Substitutions in a minibinder against a Gimesia panareensis protein

The binder covers a mostly helical surface on a carboxymuconolactone decarboxylase-like domain-containing protein from Gimesia panareensis. The patch combines aromatic side chains and a methionine with polar and charged groups, and the 77-residue minibinder meets it with two helices. Every structure and every effect on binding described here comes from computation rather than experiment.

Target sequence: MEFEIQTISTAPETIRETLVSVEGKYGFLPNLLGVMSTSPEVVSAYLKLGELFEQSSLSQLEQDLVLLTISVCNECGYCTAAHSTIARMHETPTEIINQIRTNQPISNSKLEALRNFTYEIVSSKGWPSEKCKSEFLSAGYSNHQALDVVLAVGMKILSNYTNHLAGTPVDRQFETAE

Starting binder sequence: NRRRRSRYLRELRRRYRFYMRAIAALRYALKRLKKSGGDGSEERIRRVEERISRNMRIIFALLALIVEEEEELRRQQ

Folding the sequences together gives this model.
């Protein structure tokens, strides 16, 4: 089973305008979207879920933490690299990025409650412990935000599993050593 | 030569840090516009979003160049 990295010119016509828009925004078309473009439906779903998650009440740092945690837990090297780069762009401290990448506790207790809840959702297939759920709520997160984490899990399964199937090469823009 | 490449890499990293600070300021400005939002703020929001996109393109271009230069330095060892 092999997947080509589609370009704007080789992708199905129905998704080309979407790919042009992404390329315009970033200055390049991420390999993930090129691979996903064999299924225009997966591209559309992935981008829509990302848009909806961005609208959540979680802060930018919390959103990046969630996306990076899911990708680390699902063992997706591509998305781990991509979300590390994006988190740096959003000024997430290097220490926090490294703690997430190595599956280590974050010293800030509220952020650690979010990281652990996210990790348990993924690793348990949606069955986090009562202790984990209690700590999430006690840290000040809501049921609404719990479902926003579930939304992010769905989004990242689309990308993490696509990259597993395709062996998607990491874009140079995401390979930063620092 | 290796010295010249190292100076260029330092310059690329300096420019990267500059644009990273610039995009952070733009993101802060966007957050304030959306928070205070009222009639007529949509055009201002669009303009700031376009500037963020332009800076993002520059940042990603710099990241690609930095990776390329780092790989060349490793090959020259």
């Amino acid at each position: 089973m092999e997947f080509e990295i589609q370009t704007i010119s080789t992708a199905p016509e129905t998704i080309r305008e979407t790919l042009v828009s992404v390329e315009g925004k970033y200055g390049f078309l991420p390999n993930l979207l090129g691979v996903m473009s064999t299924s225009p439906e997966v591209v559309s779903a992935y981008l829509k879920l990302g848009e909806l998650f961005e609208q959540s009440s979680l802060s930018q740092l919390e959103q990046d933490l969630v996306l990076l945690t899911i990708s680390v837990c699902n063992e997706c090297g591509y998305c781990t690299a991509a979300h590390s780069t994006i988190a740096r762009m959003h000024e997430t401290p290097t220490e926090i990025i490294n703690q997430i990448r190595t599956n280590q506790p974050i010293s800030n207790s509220k952020l650690e409650a979010l990281r652990n809840f996210t990790y348990e959702i993924v690793s348990s297939k949606g069955w986090p412990s009562e202790k984990c759920k209690s700590e999430f709520l006690s840290a000040g997160y809501s049921n609404h935000q719990a479902l926003d984490v579930v939304l992010a899990v769905g989004m990242k399964i689309l990308s993490n599993y696509t990259n597993h199937l395709a062996g998607t090469p990491v874009d140079r823009q995401f390979e930063t050593a620092e | 030569n290796r010295r010249r490449r190292s100076r260029y890499l330092r310059e690329l990293r300096r420019r990267y840090r500059f644009y990273m600070r610039a995009i952070a300021a733009l993101r802060y400005a966007l957050k304030r516009l959306k928070k205070s939002g009222g009639d007529g703020s949509e055009e201002r929001i669009r303009r700031v979003e376009e500037r963020i996109s332009r800076n993002m393109r520059i940042i990603f271009a710099l990241l690609a160049l930095i990776v390329e230069e780092e790989e060349e330095l490793r090959r020259q060892q």

Each trial modifies the current lead, initially the starting design, and is compared with it. Residues belong to the binder unless marked as the target's.

1. The first trial puts glutamate in place of Arg57 and methionine in place of Glu71. Arg57 hydrogen-bonds to the backbone of target Gly24 and lies against target Tyr26 and Gly27, while Glu71 sits near the like-charged target Glu175. The pair severely compromises predicted affinity, and no reliable binding pose emerges. Losing the arginine contacts is a plausible cause, though the substitutions are not separated.

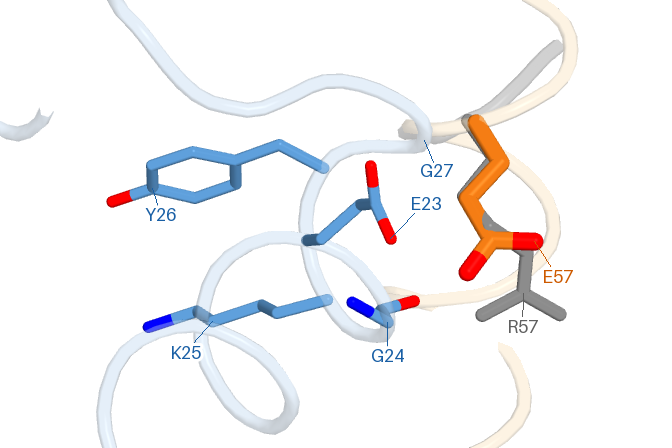
Glutamate (orange) in place of Arg57 (gray), overlaid on the earlier pose beside target Gly24, Tyr26 and Gly27 (blue). Throughout, dashed lines are the polar contacts of just the one model drawn; some don't hold up in repeat predictions, and the text doesn't count them.

2. Tyrosine goes in place of Phe60, which nestles among target Tyr26, Phe28, Met89, Gln173 and Phe174. In short, the prediction is much worse. The binder has no dependable placement, suggesting that this largely nonpolar pocket accommodates even one added hydroxyl poorly.

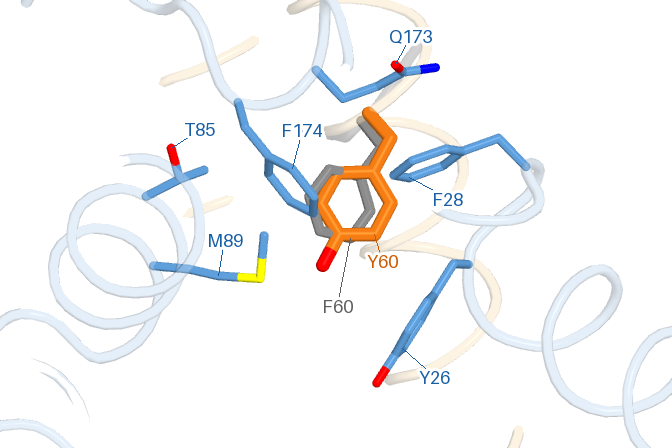
Tyrosine in place of Phe60, overlaid on the earlier pose among target Tyr26, Phe28, Met89 and Phe174.

3. This trial puts arginine in place of Ala24, which rests against target Glu91, and tyrosine in place of Glu68, which grazes target Arg172. Together they push predicted binding sharply downward. No clear pose results. Arginine could in principle pair with the target glutamate but may be too bulky here, and either substitution could be responsible.

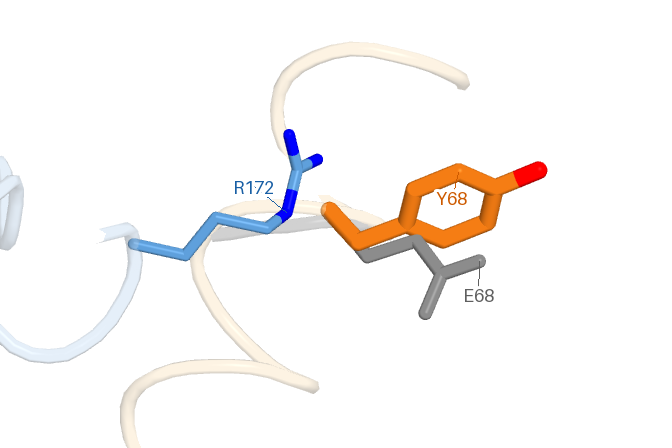
Tyrosine in place of Glu68, overlaid on the earlier pose beside target Arg172.

4. Valine goes in place of Ile23, which touches target Met89, and glutamine in place of Glu71, near target Glu175. The variant is expected to bind far more weakly. Val23 makes no consistent contact, and Gln71 only brushes target Glu175. Ala24, Arg27 and Ser53 also lose contacts, so looser packing may outweigh any relief of charge repulsion.

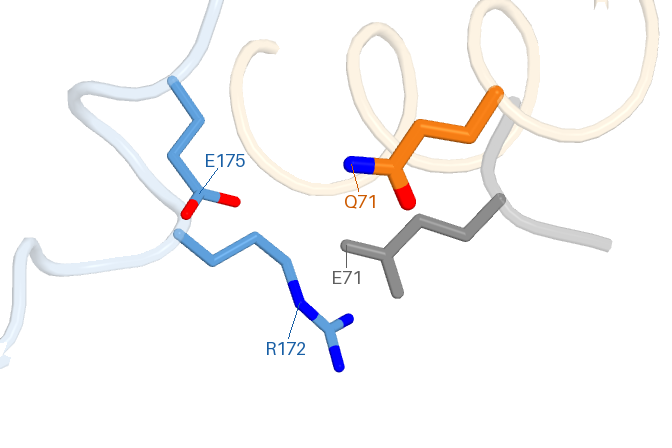
Glutamine in place of Glu71, with target Arg172 and Glu175.

5. Histidine goes in place of Arg57, the contact to target Gly24, Tyr26 and Gly27. The substitution greatly reduces predicted affinity and leaves the pose uncertain. Histidine is shorter and mostly uncharged, and probably cannot reproduce arginine's reach to the target backbone.

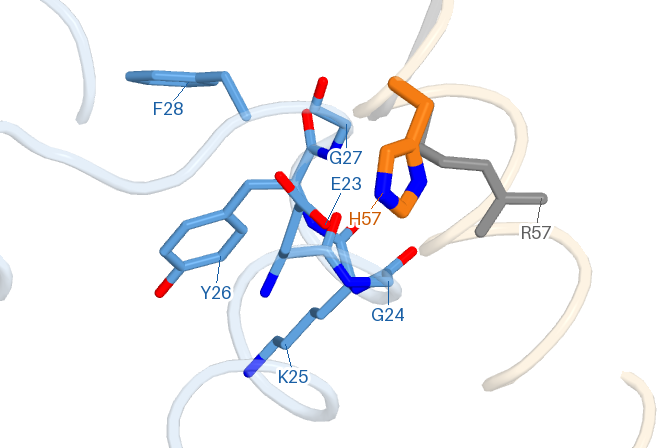
Histidine in place of Arg57, overlaid on the earlier pose near target Gly24, Tyr26 and Gly27.

6. Phenylalanine goes in place of Ala24, on the first helix next to target Glu91. The computed verdict is far worse. No convincing complex forms, plausibly because a ring cannot fit where a methyl group already meets the target.

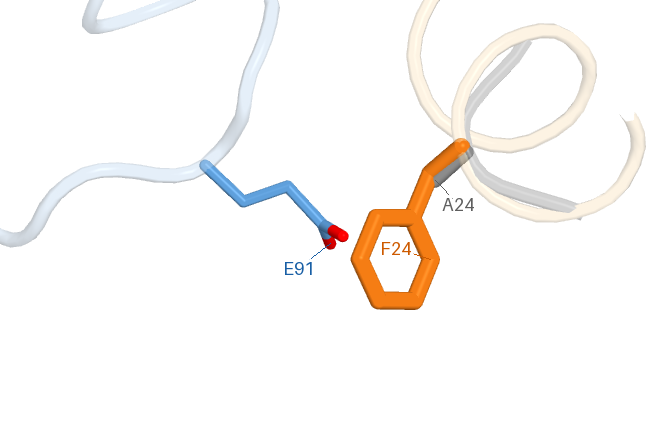
Phenylalanine in place of Ala24, overlaid on the earlier pose beside target Glu91.

7. The second helix takes threonine in place of Ile59 and alanine in place of Leu63, which touch target Met89 and Gln173, respectively. Predicted binding hardly moves, and the starting design remains the current lead. Both smaller residues keep their partners, although Ile23 and Met56 lose target Met89 and Ser53 loses its hydrogen bond. The contacts do not explain why these losses cost so little.

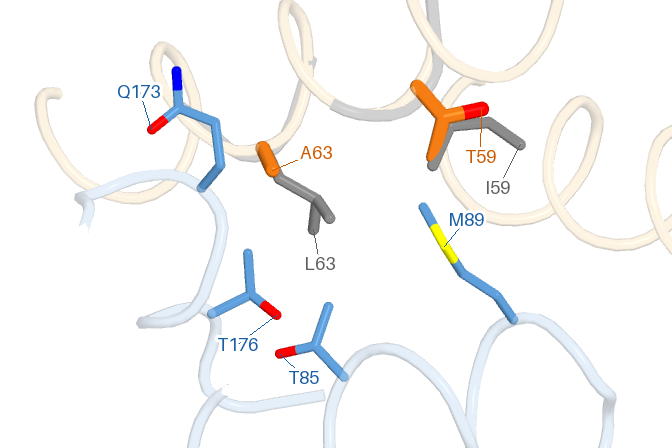
Threonine in place of Ile59 and alanine in place of Leu63, with target Met89 and Gln173.

8. Arginine goes in place of Tyr28, a first-helix residue without a consistent target contact. The variant is predicted to bind better and becomes the current lead. Arg28 forms a salt bridge with target Glu91. Its long, positive side chain apparently adds an interaction without disturbing the existing ones.

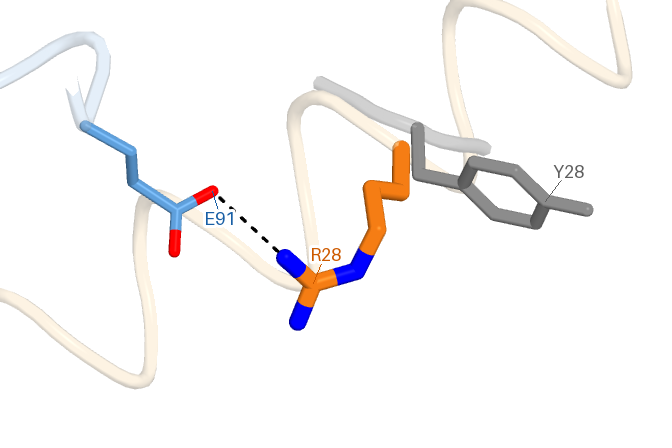
Arginine in place of Tyr28, with target Glu91.

9. Lysine goes in place of Ala24, which adjoins the same target Glu91. The substitution cuts modelled affinity steeply. Lys24 does form a salt bridge with that glutamate, but Met20, Ile23 and Arg27 lose contacts with target Arg88, Met89 and Gln60, respectively. A long side chain here probably displaces the first helix, even when its charge is complementary.

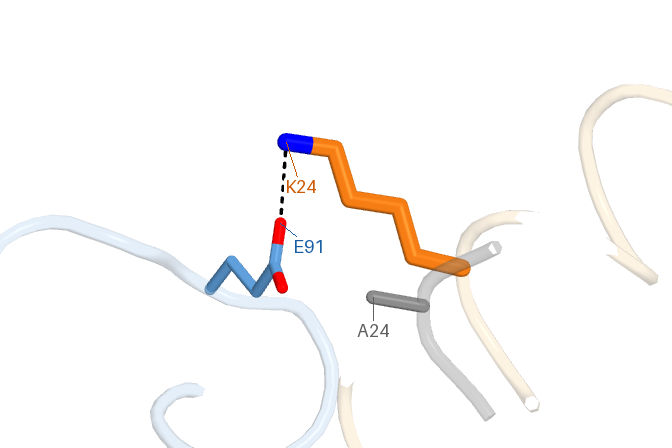
Lysine in place of Ala24, with target Glu91.

10. Glutamine goes in place of Leu63, which leans on target Gln173. Put briefly, predicted binding is much worse. Gln63 keeps that contact and hydrogen-bonds to the backbone of target Glu175, while Ile23, Arg27 and Ser53 lose interactions. The new bond may shift the binder unfavorably, but similar losses are tolerated in trial 7, so the explanation is incomplete.

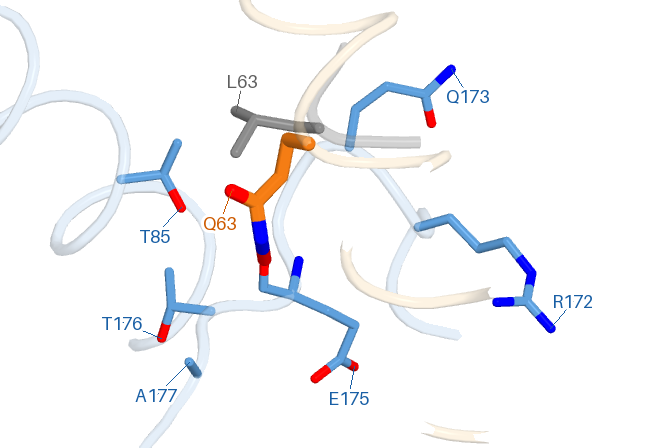
Glutamine in place of Leu63, with target Gln173 and Glu175.

11. This trial combines tyrosine in place of Ala24, beside target Glu91, with threonine in place of Phe60, in the target's aromatic pocket. The pair drives computed binding far downward, with no trustworthy pose. Crowding at one position and a cavity at the other could both contribute.

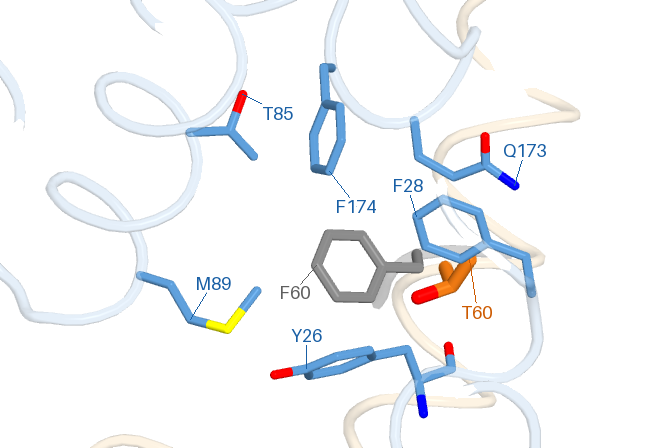
Threonine in place of Phe60, overlaid on the earlier pose among target Tyr26, Phe28 and Phe174.

12. Serine goes in place of Phe60, whose ring contacts three separate stretches of the target chain. The variant is expected to bind much less well, and its position on the target is unresolved. A small polar side chain presumably leaves the nonpolar pocket unfilled.

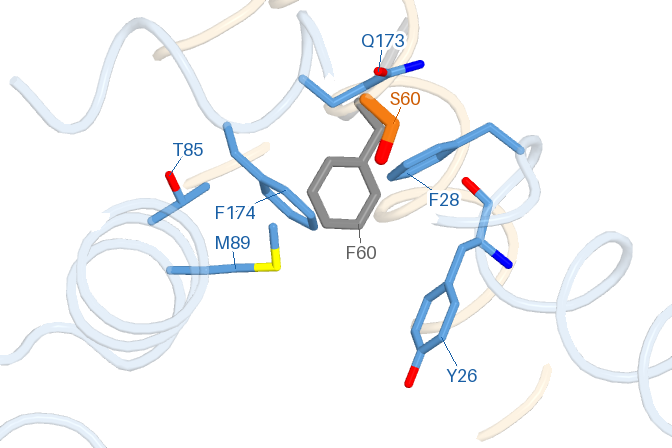
Serine in place of Phe60, overlaid on the earlier pose among target Tyr26, Met89 and Phe174.

13. Tyrosine again goes in place of the pocket residue Phe60, now with Arg28 present. The substitution strongly weakens predicted affinity. The binder adopts a different pose, in which Tyr60 hydrogen-bonds to the backbone of target Tyr26 and touches target Phe28, Met89 and Gln173, but no longer Phe174. Satisfying the hydroxyl may require a poorer overall fit.

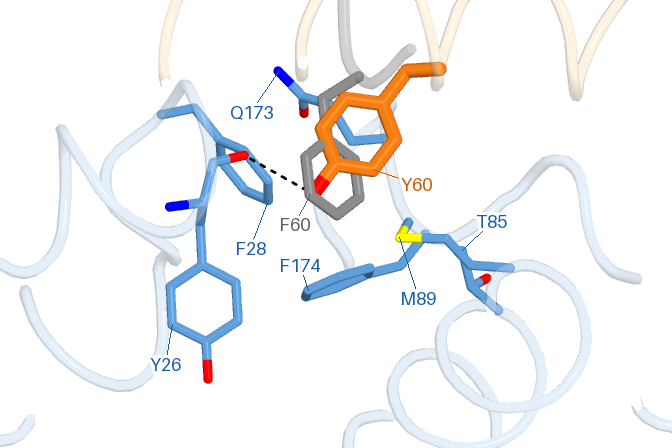
Tyrosine in place of Phe60, with target Tyr26, Phe28, Met89 and Gln173.

14. Glutamine goes in place of Arg27, which hydrogen-bonds to target Gln60 and lies against target His90. In a word, the prediction is worse. Gln27 only skims target Met89 and His90, probably because it lacks arginine's length and broad, flat tip.

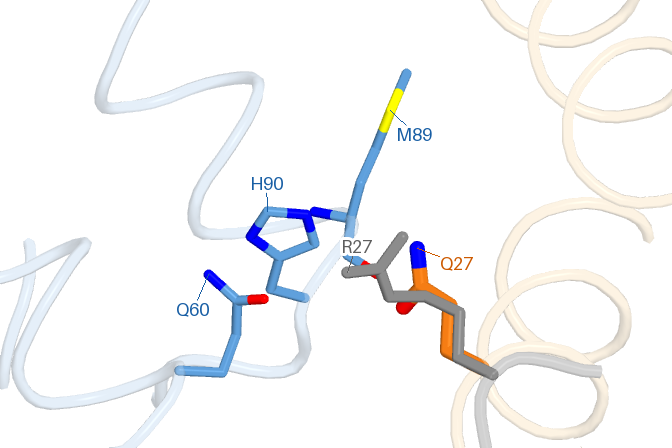
Glutamine in place of Arg27, with target Gln60, Met89 and His90.

15. Tryptophan goes in place of Ser53, which hydrogen-bonds to the backbone of target Lys25, and aspartate in place of Ala64, which touches target Gln173. Modelled binding drops a long way, and no settled pose is found. Added bulk at the first site or a partly buried charge at the second could be the cause.

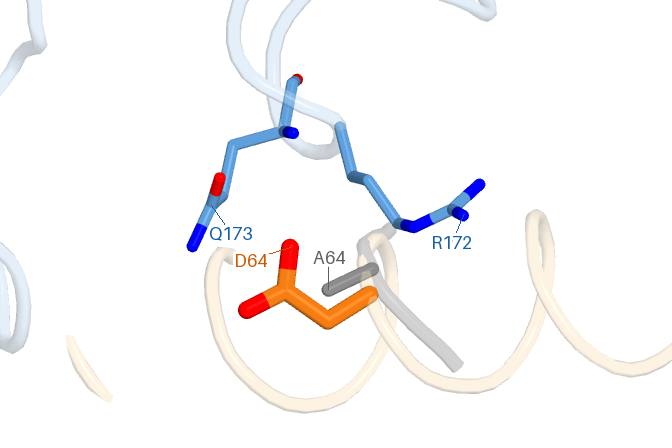
Aspartate in place of Ala64, overlaid on the earlier pose near target Arg172 and Gln173.

16. Glycine goes in place of Ala24, against target Glu91, and serine in place of Val67, against target Glu175. The variant is predicted to bind better, and both substitutions join Arg28 in the current lead. Gly24 scarcely meets target Glu91, Ser67 hydrogen-bonds to target Arg172 and Glu175, and Glu71 no longer sits close to target Glu175. A hydroxyl plausibly suits this charged edge better than valine does, but neither substitution is tested alone.

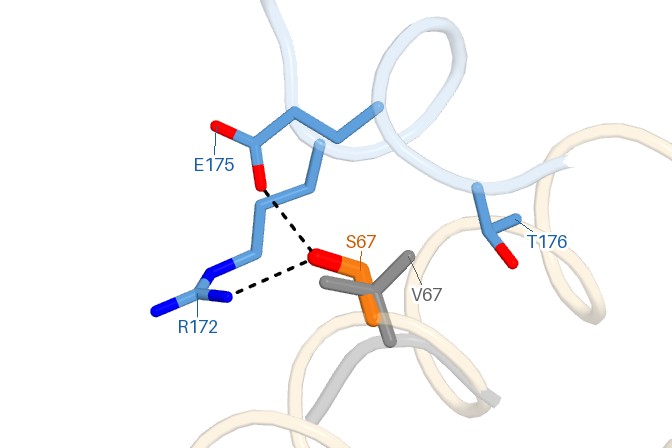
Serine in place of Val67, with target Arg172, Glu175 and Thr176.

17. Asparagine goes in place of Gly24, which lightly touches target Glu91, and serine in place of Phe60, in the aromatic pocket. The pair badly compromises predicted affinity and yields no reliable pose. Given trial 12, losing the ring may be explanation enough, and the effect of asparagine is unknown.

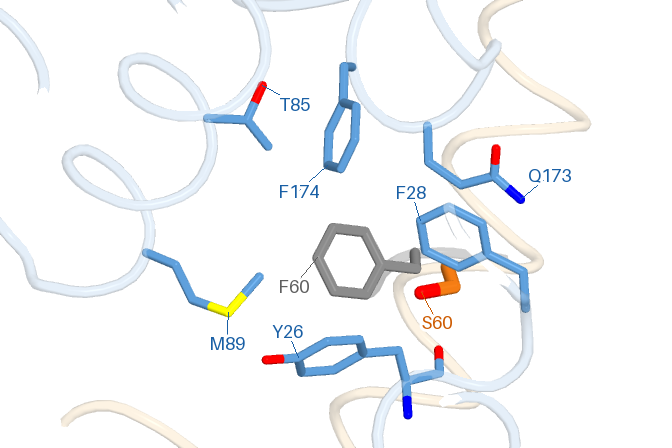
Serine in place of Phe60, overlaid on the earlier pose among target Phe28, Met89 and Phe174.

18. Leucine goes in place of Arg27, which rests on target His90. The computed result is weaker binding. The pose changes, and Leu27 lies against target Ser21 and Lys25 instead. Together with trial 14, this suggests that arginine's reach helps hold the first helix near target His90.

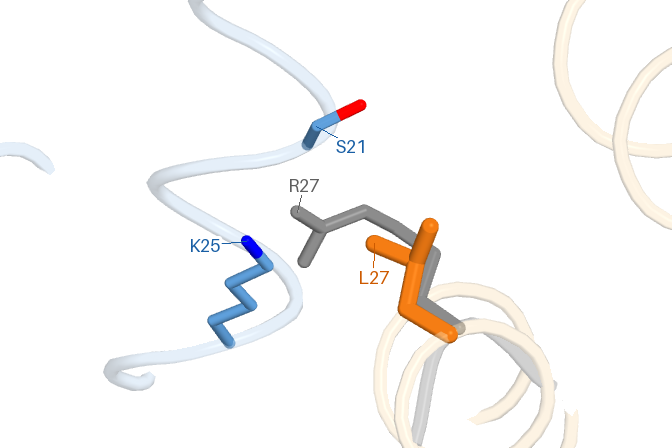
Leucine in place of Arg27 near target Ser21 and Lys25, with the earlier binder overlaid on the new pose.

The best design overall comes from trial 16, with glycine in place of Ala24, arginine in place of Tyr28 and serine in place of Val67. Its interface is confidently modelled, and its predicted binding is far better than that of the starting design.

Final binder sequence: NRRRRSRYLRELRRRYRFYMRAIGALRRALKRLKKSGGDGSEERIRRVEERISRNMRIIFALLALISEEEEELRRQQ

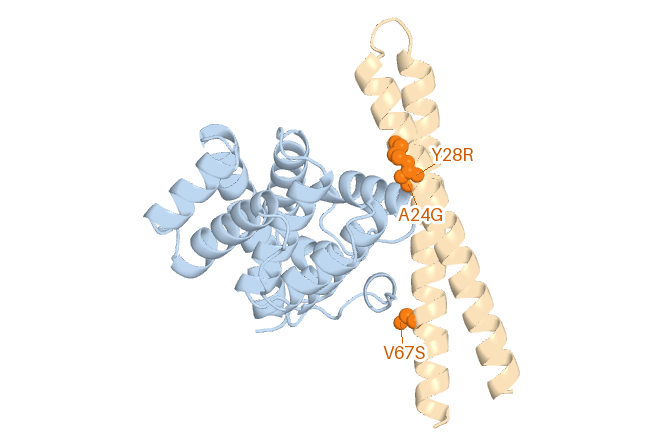
The final complex, with the target pale blue, the binder pale orange and side chains that differ from the start as orange spheres.

The predictions favor a nonpolar center with polar contacts around it. Phe60 fills the pocket formed by target Tyr26, Phe28, Met89, Gln173 and Phe174, while Met20, Ile23, Met56 and Ile59 surround target Met89. Arg57 and Ser53 hydrogen-bond to the target backbone, Arg27 reaches target His90, and Arg28 pairs with target Glu91. At the charged edge, Ser67 bonds to target Arg172 and Glu175, Glu70 to target Thr176, and Glu71 forms a salt bridge with target Arg172.

Position 24 does best in the predictions when tiny, as alanine or glycine, and positions 59 and 63 tolerate threonine and alanine together. The predictions disfavor tyrosine or a small polar residue at 60, bulk at 24, glutamine at 63, and shorter replacements for Arg27 or Arg57. They reward a new salt bridge or hydrogen bond only where the surrounding contacts survive.